# Nanobody variants against a Branchiostoma fatty acid-binding protein

The target is the liver-like fatty acid-binding protein from Branchiostoma, possibly one domain of it.

Target sequence: MAANSYTGTWTLDSSDNFDEFMKAIGVGEEMRKIGNAAKPTFEILQDSDRFTWTTVTEVGEHTNSFTIDKQVEEIVMDGTKKMTTYTWNGPKLEAVYDYQGQPVVISREVQGDVMTAVLTVGDVICTRQYKRQN

Starting nanobody, numbered sequentially along the chain: EVQLAESGGGLVEPGGSLRLSCAASGRTLSGGAIGWGRQAPGKQRELVATILGRGQTIYVDSVKGRFTISRDNAKNTVYLQMNSLKPEDTAVYYCNALKLLTFFYIIESWGQGTQVTVSS

In silico complex, binder last:
Amino acid sequence: MAANSYTGTWTLDSSDNFDEFMKAIGVGEEMRKIGNAAKPTFEILQDSDRFTWTTVTEVGEHTNSFTIDKQVEEIVMDGTKKMTTYTWNGPKLEAVYDYQGQPVVISREVQGDVMTAVLTVGDVICTRQYKRQN
Amino acid sequence: EVQLAESGGGLVEPGGSLRLSCAASGRTLSGGAIGWGRQAPGKQRELVATILGRGQTIYVDSVKGRFTISRDNAKNTVYLQMNSLKPEDTAVYYCNALKLLTFFYIIESWGQGTQVTVSS
Repeated sequence: MAANSYTGTWTLDSSDNFDEFMKAIGVGEEMRKIGNAAKPTFEILQDSDRFTWTTVTEVGEHTNSFTIDKQVEEIVMDGTKKMTTYTWNGPKLEAVYDYQGQPVVISREVQGDVMTAVLTVGDVICTRQYKRQN
Repeated sequence: EVQLAESGGGLVEPGGSLRLSCAASGRTLSGGAIGWGRQAPGKQRELVATILGRGQTIYVDSVKGRFTISRDNAKNTVYLQMNSLKPEDTAVYYCNALKLLTFFYIIESWGQGTQVTVSS
């Protein structure tokens, strides 16, 4: 397995149950239509435990930088600011935040040229897969 | 942070047309998503139309086919052409800017609003 395996450009290949995930975290109808229509590209630079992660969609572009096990302030899906920590769980890159007393877990794993993201809140599970581009 | 200024509201008869404008400052709109929401008397504010960074447009069903959103990136301005207006379209219309964050979208800001009244 190559070091810095998240580095690269990734495009959304498939998505399962994303509308229900967004609904479960309180996203309204038009915003869900926007989210479902978006086809994100990730441009990721991983340097050991440091990440620079750019997301590009039809909405725009956003760059997030974080270091494993160091808190960062993020605006989370309900629009509030939370201190978020990115951690390793075995081979998986995970972030957890609270939504109205329930944990929202975002877990990602790279296996070769496929990155699998599993988004969880309550009993709702969303799976999104990304393919590495060149 | 983006600042938004709406104009173009007014009084029209049913079946009439209005064109709303939203001028943005503080950042460019190119590559970003801008939209319109409205708040009718006694109701919650709702999004009605959005134009995405590459030009795709999204509408709620109640305005689809009647409203058209467009953008002029050179003027940093978004327009809402409202045709075949109905009394139920009466509302304060707000321009809004969407911001992409790590995994989702939020409304970064709303404008001050412009009144649209449709009555005979």

All structures and binding effects described here are computed, and none is measured.

## CDR3 along the target's strands

The first variant makes three swaps in the binder: G31D, L52F and L100T. G31 in CDR1 only grazes the target, and L52 in CDR2 rests on target E58. L100 in CDR3 lies across target T55, T57, E61 and H62, with a backbone hydrogen bond to H62. For this binder, the combination is predicted to be roughly binding-neutral, so the starting design remains the parent.

F52 reaches further, adding target I34 and V59, and T100 hydrogen-bonds to target T57. However, position 100 leaves target H62, and binder G53 loses its backbone bond to target E58. The gains and losses may cancel.

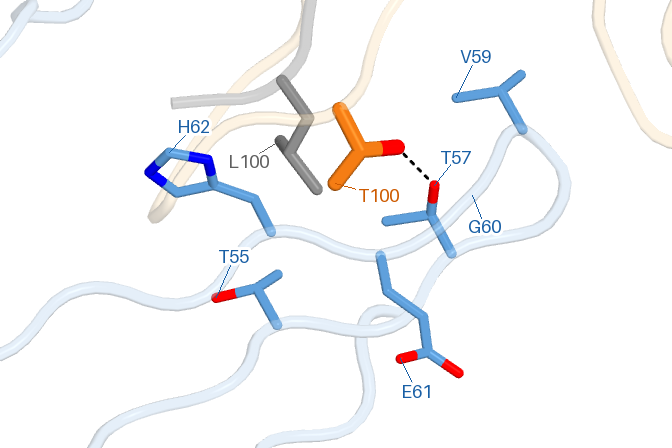
L100T beside target T55, T57 and H62, with the old side chain gray, the new one orange and target residues blue. Dashes in these pictures mark polar contacts in a single prediction; a bond that most other predictions lack is treated as absent in the text.

The next swap is T102G, at a CDR3 threonine that only brushes target T55, H62, N64, E74 and Y86. With T102G in place, the target is predicted to be engaged better than by the parent, and this variant becomes the new parent.

G102 makes a backbone hydrogen bond to target H62, and binder F103 settles against target N64, although binder V48 and T50 lose their hydrogen bonds to target E30. Removing a branched side chain probably lets the loop's backbone approach the strand.

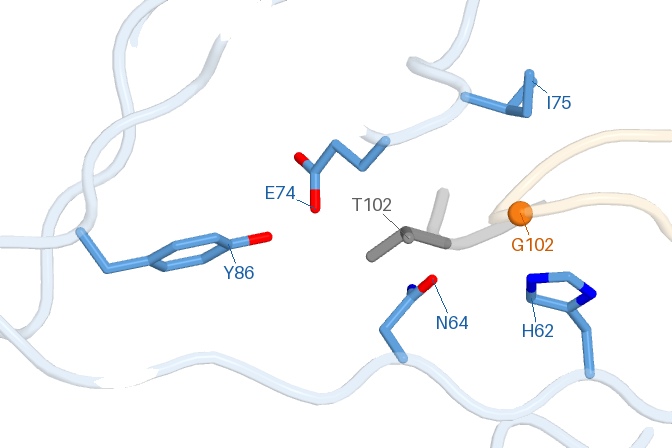
T102G among target H62, N64, E74, I75 and Y86.

A33P, F103E and F104I come together. Binder A33 touches target V59, F103 touches target N64, and F104 sits among target M22, V27, M31 and M77. The variant gives a large predicted affinity loss and is dropped.

No reliable bound arrangement emerges, so its contacts are unknown. Replacing both aromatic rings could strip away hydrophobic packing, and proline could distort CDR1, but these effects cannot be separated.

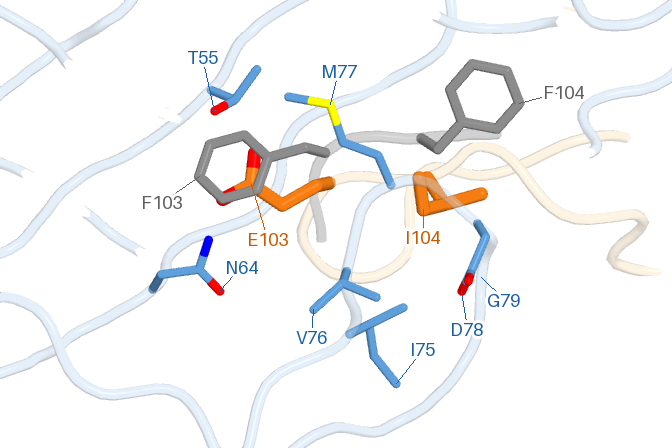
F103E and F104I, laid onto the parent's pose, near target N64, I75 and M77.

## CDR2 and the tip of CDR3

I58Q changes a CDR2 isoleucine that lies against target helix residues K33, I34 and A37. Should I58Q be adopted, the target is expected to be held far more weakly, so the parent keeps isoleucine.

The variant cannot be placed on the target with confidence. A polar amide is probably a poor match for a patch made of isoleucine, alanine and the hydrocarbon stem of a lysine.

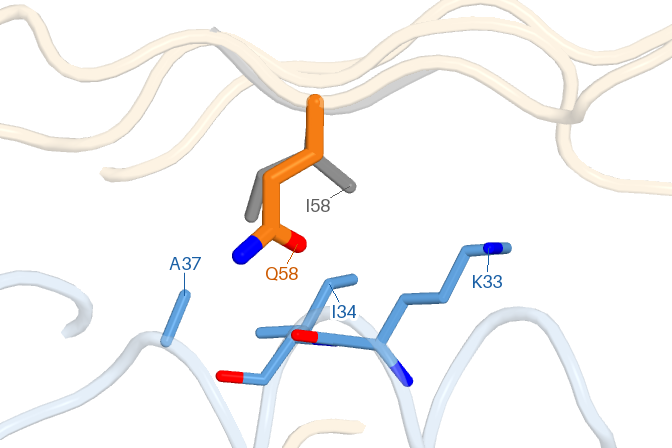
I58Q, overlaid on the parent's pose, beside target K33, I34 and A37.

G102H puts a side chain on the glycine whose backbone bonds to target H62. Carrying G102H, the binder is predicted to attach less firmly, and glycine stays.

H102 keeps the backbone bond, contacts target N64 and hydrogen-bonds to target E74, while binder F103 loses its contact with N64. The imidazole may crowd its neighbour, at a cost that the added hydrogen bond does not repay.

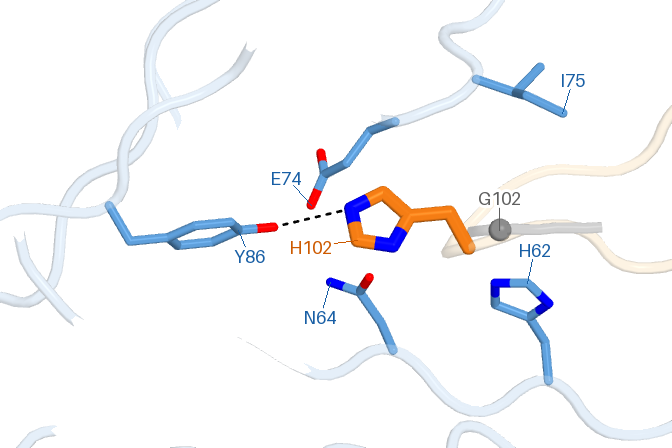
G102H with target H62, N64 and E74.

Q56N shortens a CDR2 glutamine that skims target A37 and E58. In this binder, the swap is computed to be about neutral for binding, and it is not kept.

N56 makes only glancing contact with target E58. An amide at the rim of the interface seems to contribute little at either length.

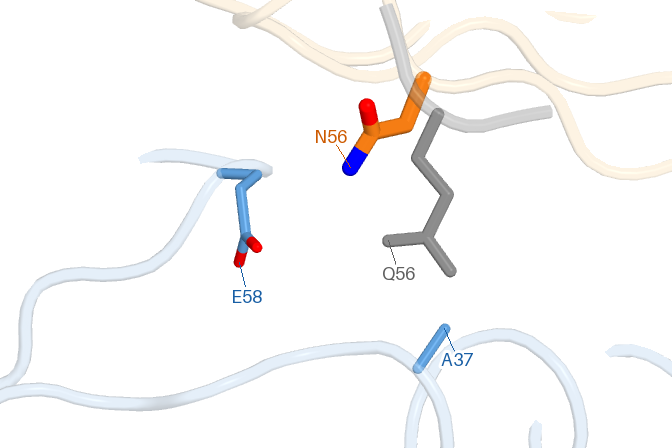
Q56N near target A37 and E58.

The next variant combines Q56N with L101R and F103Q. Binder Q56 is at the rim, L101 leans on target I75, and F103 meets target N64. With these swaps in place, modelled engagement is worse than the parent's, and none is carried forward.

The bound position is too uncertain to give contacts. Because Q56N alone changes little, suspicion falls on the CDR3 swaps, perhaps on the loss of the ring at 103.

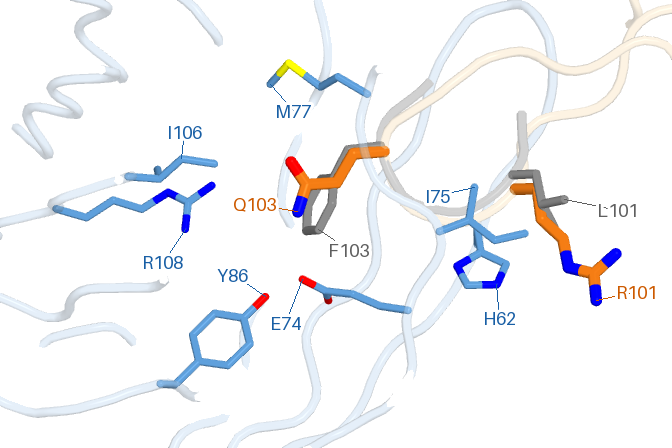
F103Q and L101R with target H62, E74, I75, M77 and R108.

L52V trims the CDR2 leucine that rests on target E58. The result is a large loss of predicted affinity, so leucine stays.

No dependable complex is obtained. Phenylalanine was tolerated here alongside other swaps, so valine may be too short, or its branching next to the backbone may disturb the CDR2 turn. The leucine's modest contact does not by itself explain so large an effect.

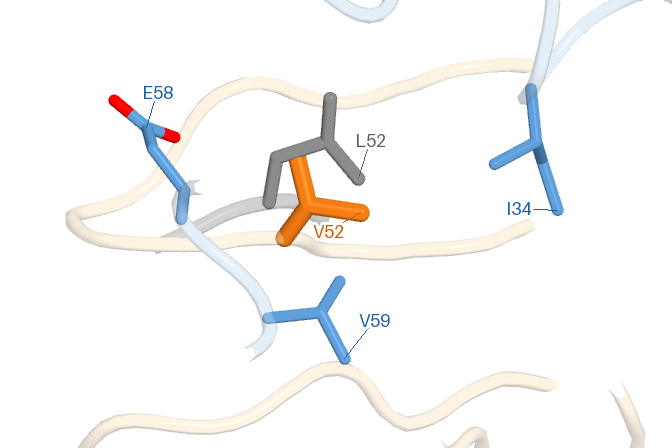
L52V beside target I34, E58 and V59.

## The base of CDR3 and the edge of CDR1

L98F enlarges a CDR3 leucine in contact with target M31. Should L98F be adopted, the target is expected to be held about equally tightly, and the parent is unchanged.

F98 reaches target I34 as well as M31. Elsewhere, binder F104 trades target M22 for D78 and G79, while binder L52 and F103 lose target E58 and N64, respectively. The ring appears to redistribute packing without a net benefit.

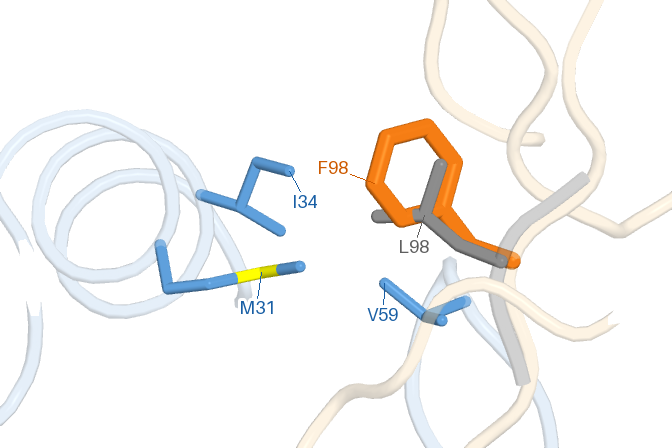
L98F with target M31, I34 and V59.

G31S alters a CDR1 glycine that hardly reaches target E58. Carrying G31S, the binder is predicted to attach more firmly, and the variant becomes the parent, now with G31S and T102G.

S31 still only grazes target E58 and V59, so contacts do not explain the gain. Serine may steady CDR1 by restricting a flexible backbone. Aspartate here was tried only with other swaps, which leaves its own effect unknown.

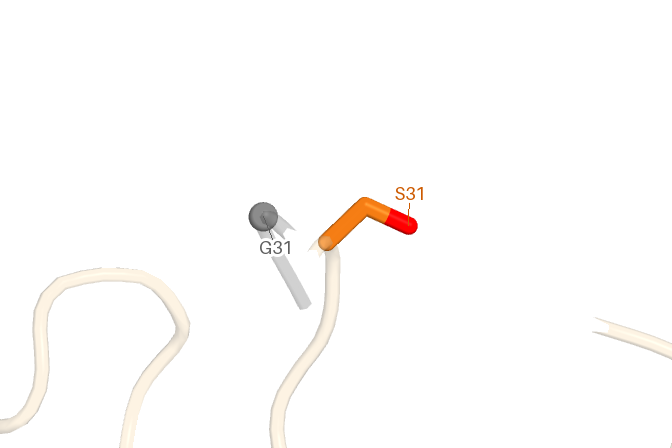
G31S, with no target residue close enough to be drawn.

## CDR3 between the helices and strands, and the CDR2 turn

F103P replaces a ring that, in this parent, lies against target W53 and N64. For this binder, F103P is predicted to hinder binding severely, and it is discarded.

P103 contacts target V76 and M77 instead. Binder L101 slips off target H62, and binder T50 off target I34. Proline probably lacks the reach of phenylalanine, and its constrained backbone may also reshape the loop.

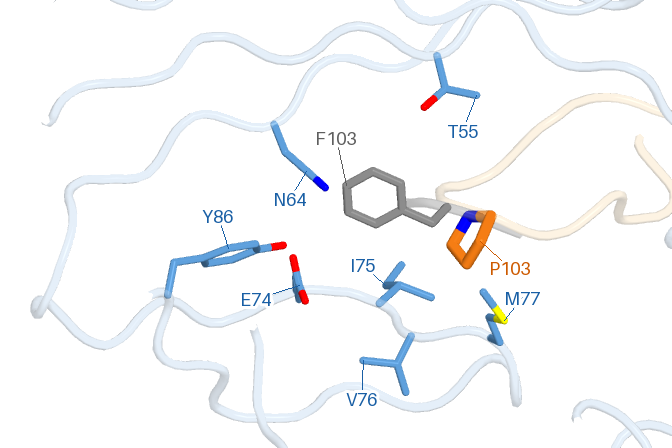
F103P among target N64, I75, V76 and M77.

R54N, L101R and G102S are made together. Binder R54 forms a salt bridge with target E58, L101 touches target H62 and I75, and G102 has its backbone bond to target H62. With all three in place, the target is engaged better in the prediction than by the parent, and all three are carried forward.

N54 stays against target E58 without the salt bridge, and R101 keeps the leucine's partners, plausibly through its long aliphatic stem. S102 retains the backbone bond, touches target E74 and hydrogen-bonds to the backbone of target I75. Binder F103 also gains target F42. This variant alone cannot assign the benefit to any one swap.

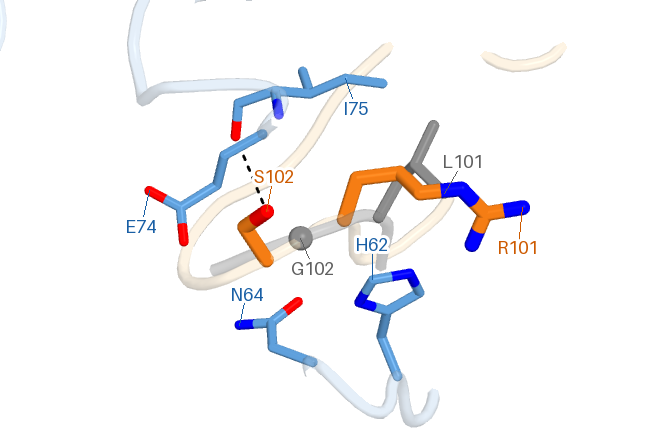
G102S and L101R beside target H62, N64, E74 and I75.

F104L changes the ring nestled among target M22, V27, M31, G35 and M77. This variant shows a large drop in predicted affinity, so phenylalanine stays.

L104 holds on to target M22, V27 and M77 but no longer reaches M31 or G35. Binder F103 loses target W53, and the backbone bond between binder G53 and target E58 disappears, though new backbone bonds form to target E30. Hydrophobic character alone seems insufficient in this methionine-rich pocket, which probably suits the size and flat face of a phenyl ring.

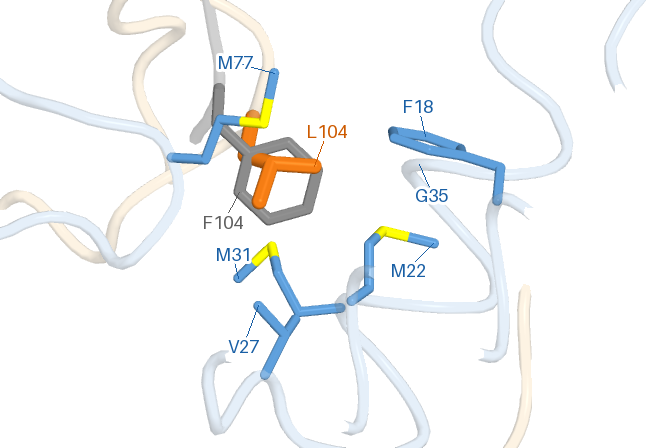
F104L with target F18, M22, V27, M31, G35 and M77.

G53S, Q56N and F104Y follow. Binder G53 pairs its backbone with that of target E58, Q56 skims target A37, and F104 occupies the methionine-rich pocket. Should these swaps be adopted, the target is expected to be held more weakly, so the parent stands.

S53 keeps the backbone pairing and adds a hydrogen bond to the backbone of target E58, while N56 has no stable contact. Y104 shifts to target I75, V76 and M77 and bonds to the I75 backbone, which binder S102 releases. The hydroxyl may draw the ring out of its nonpolar pocket, although F104Y is not tested alone.

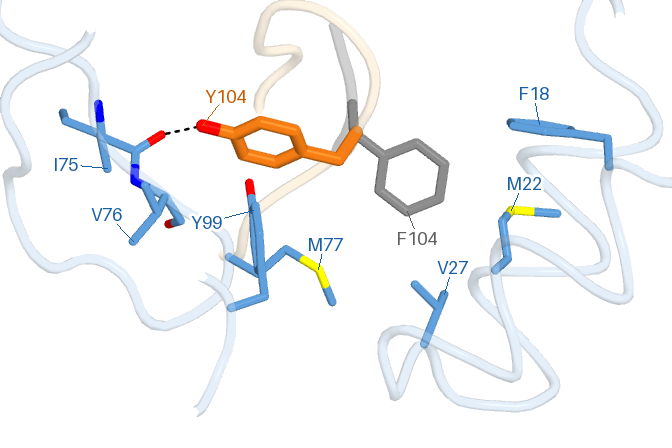
F104Y near target M22, V27, I75, V76 and M77.

S102G removes the serine side chain from a residue that touches target E74 and bonds to target H62 and I75. Carrying S102G, the binder is predicted to attach with about equal firmness, and the parent retains serine.

G102 makes backbone hydrogen bonds to target H62 and N64. Either small residue seems to suit this position, which suggests that the earlier three-swap gain came from R54N, L101R or both.

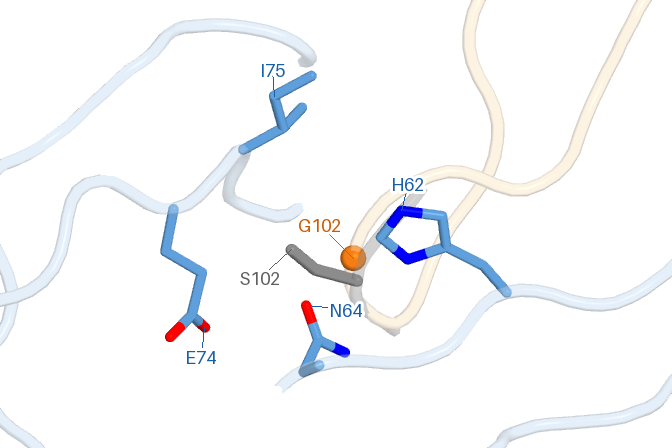
S102G beside target H62, N64, E74 and I75.

## The surface around target T57 and V59

G32L, A33R and Y105L are combined. Binder G32 grazes target V59, and A33 rests on it. Binder Y105 spans target M31, I34, T57 and V59 and hydrogen-bonds to T57. For this binder, the set is computed to hinder binding greatly, and it is dropped.

The prediction settles on no trustworthy placement. Bulkier CDR1 residues may collide with target V59, and leucine cannot supply the tyrosine's hydroxyl or broad ring. Either or both could matter.

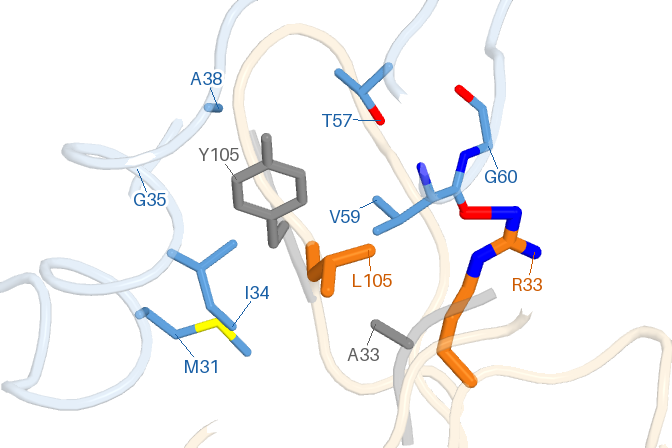
Y105L and A33R with target M31, I34, T57 and V59.

Another variant brings together L52F, L100Y and S102F. Binder L52 touches target E58, L100 covers target T55, G60, E61 and H62, and S102 engages target H62, E74 and I75. With these aromatic residues in place, predicted engagement is far worse than the parent's, and they are not kept.

F52 moves to target I34 and V59, Y100 touches only target T55 and T57, and F102 keeps target E74 but loses the hydrogen bonds. Binder F103 shifts from target F42 toward F18, I106 and L119, and binder G53 loses its backbone pairing. Bulk may push CDR3 off the strand, which would fit the result with histidine at 102, but no swap is isolated here.

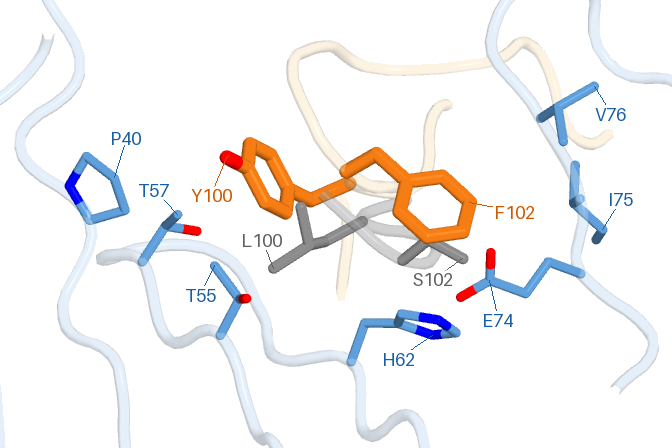
L100Y and S102F among target T55, T57, H62, E74 and I75.

## The whole interface

The best design carries G31S, R54N, L101R and T102S relative to the start. It is predicted to bind far better than the starting nanobody, with moderate confidence in the modelled interface.

Final sequence: EVQLAESGGGLVEPGGSLRLSCAASGRTLSSGAIGWGRQAPGKQRELVATILGNGQTIYVDSVKGRFTISRDNAKNTVYLQMNSLKPEDTAVYYCNALKLRSFFYIIESWGQGTQVTVSS

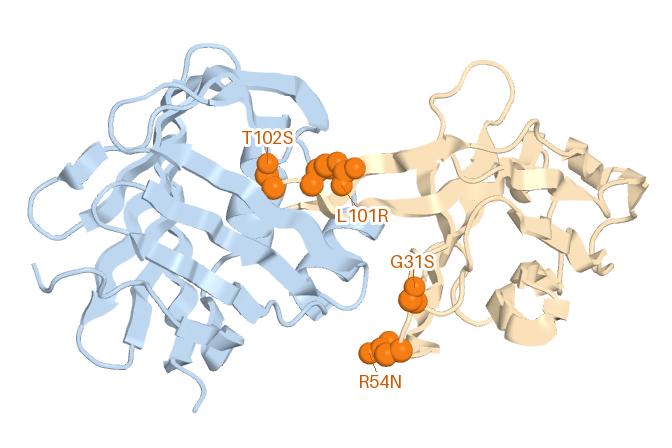
The final complex, with the target pale blue, the binder pale orange and the side chains that differ from the start as orange spheres.

The predictions favor a binder anchored by aromatic residues in CDR3. The clearest case is F104, in the pocket of target M22, V27, M31 and M77, where even leucine falls well short. F103 lies against target F42, W53 and N64, and Y105 bridges the target's helix and its T57 and V59, although Y105 was changed only alongside other residues. Position 102 is best small and unbranched, glycine or serine, with its backbone bonded to target H62. Beside it, L100 covers the strands, and position 101 accommodates leucine or arginine.

In CDR2, the predictions favor hydrophobic I58 against target K33 and I34, and leucine over valine at 52, next to the backbone pairing of binder G53 with target E58. The salt bridge from binder position 54 appears dispensable, and amide length at 56 matters little. In CDR1, serine is preferred to glycine at 31, for reasons the contacts do not reveal.

The predictions argue against bulk at 102, proline at 103, a smaller side chain at 104 and a polar one at 58. On the weaker evidence of combined swaps, they also discourage polar groups at 103 or 104 and large residues at 32 and 33.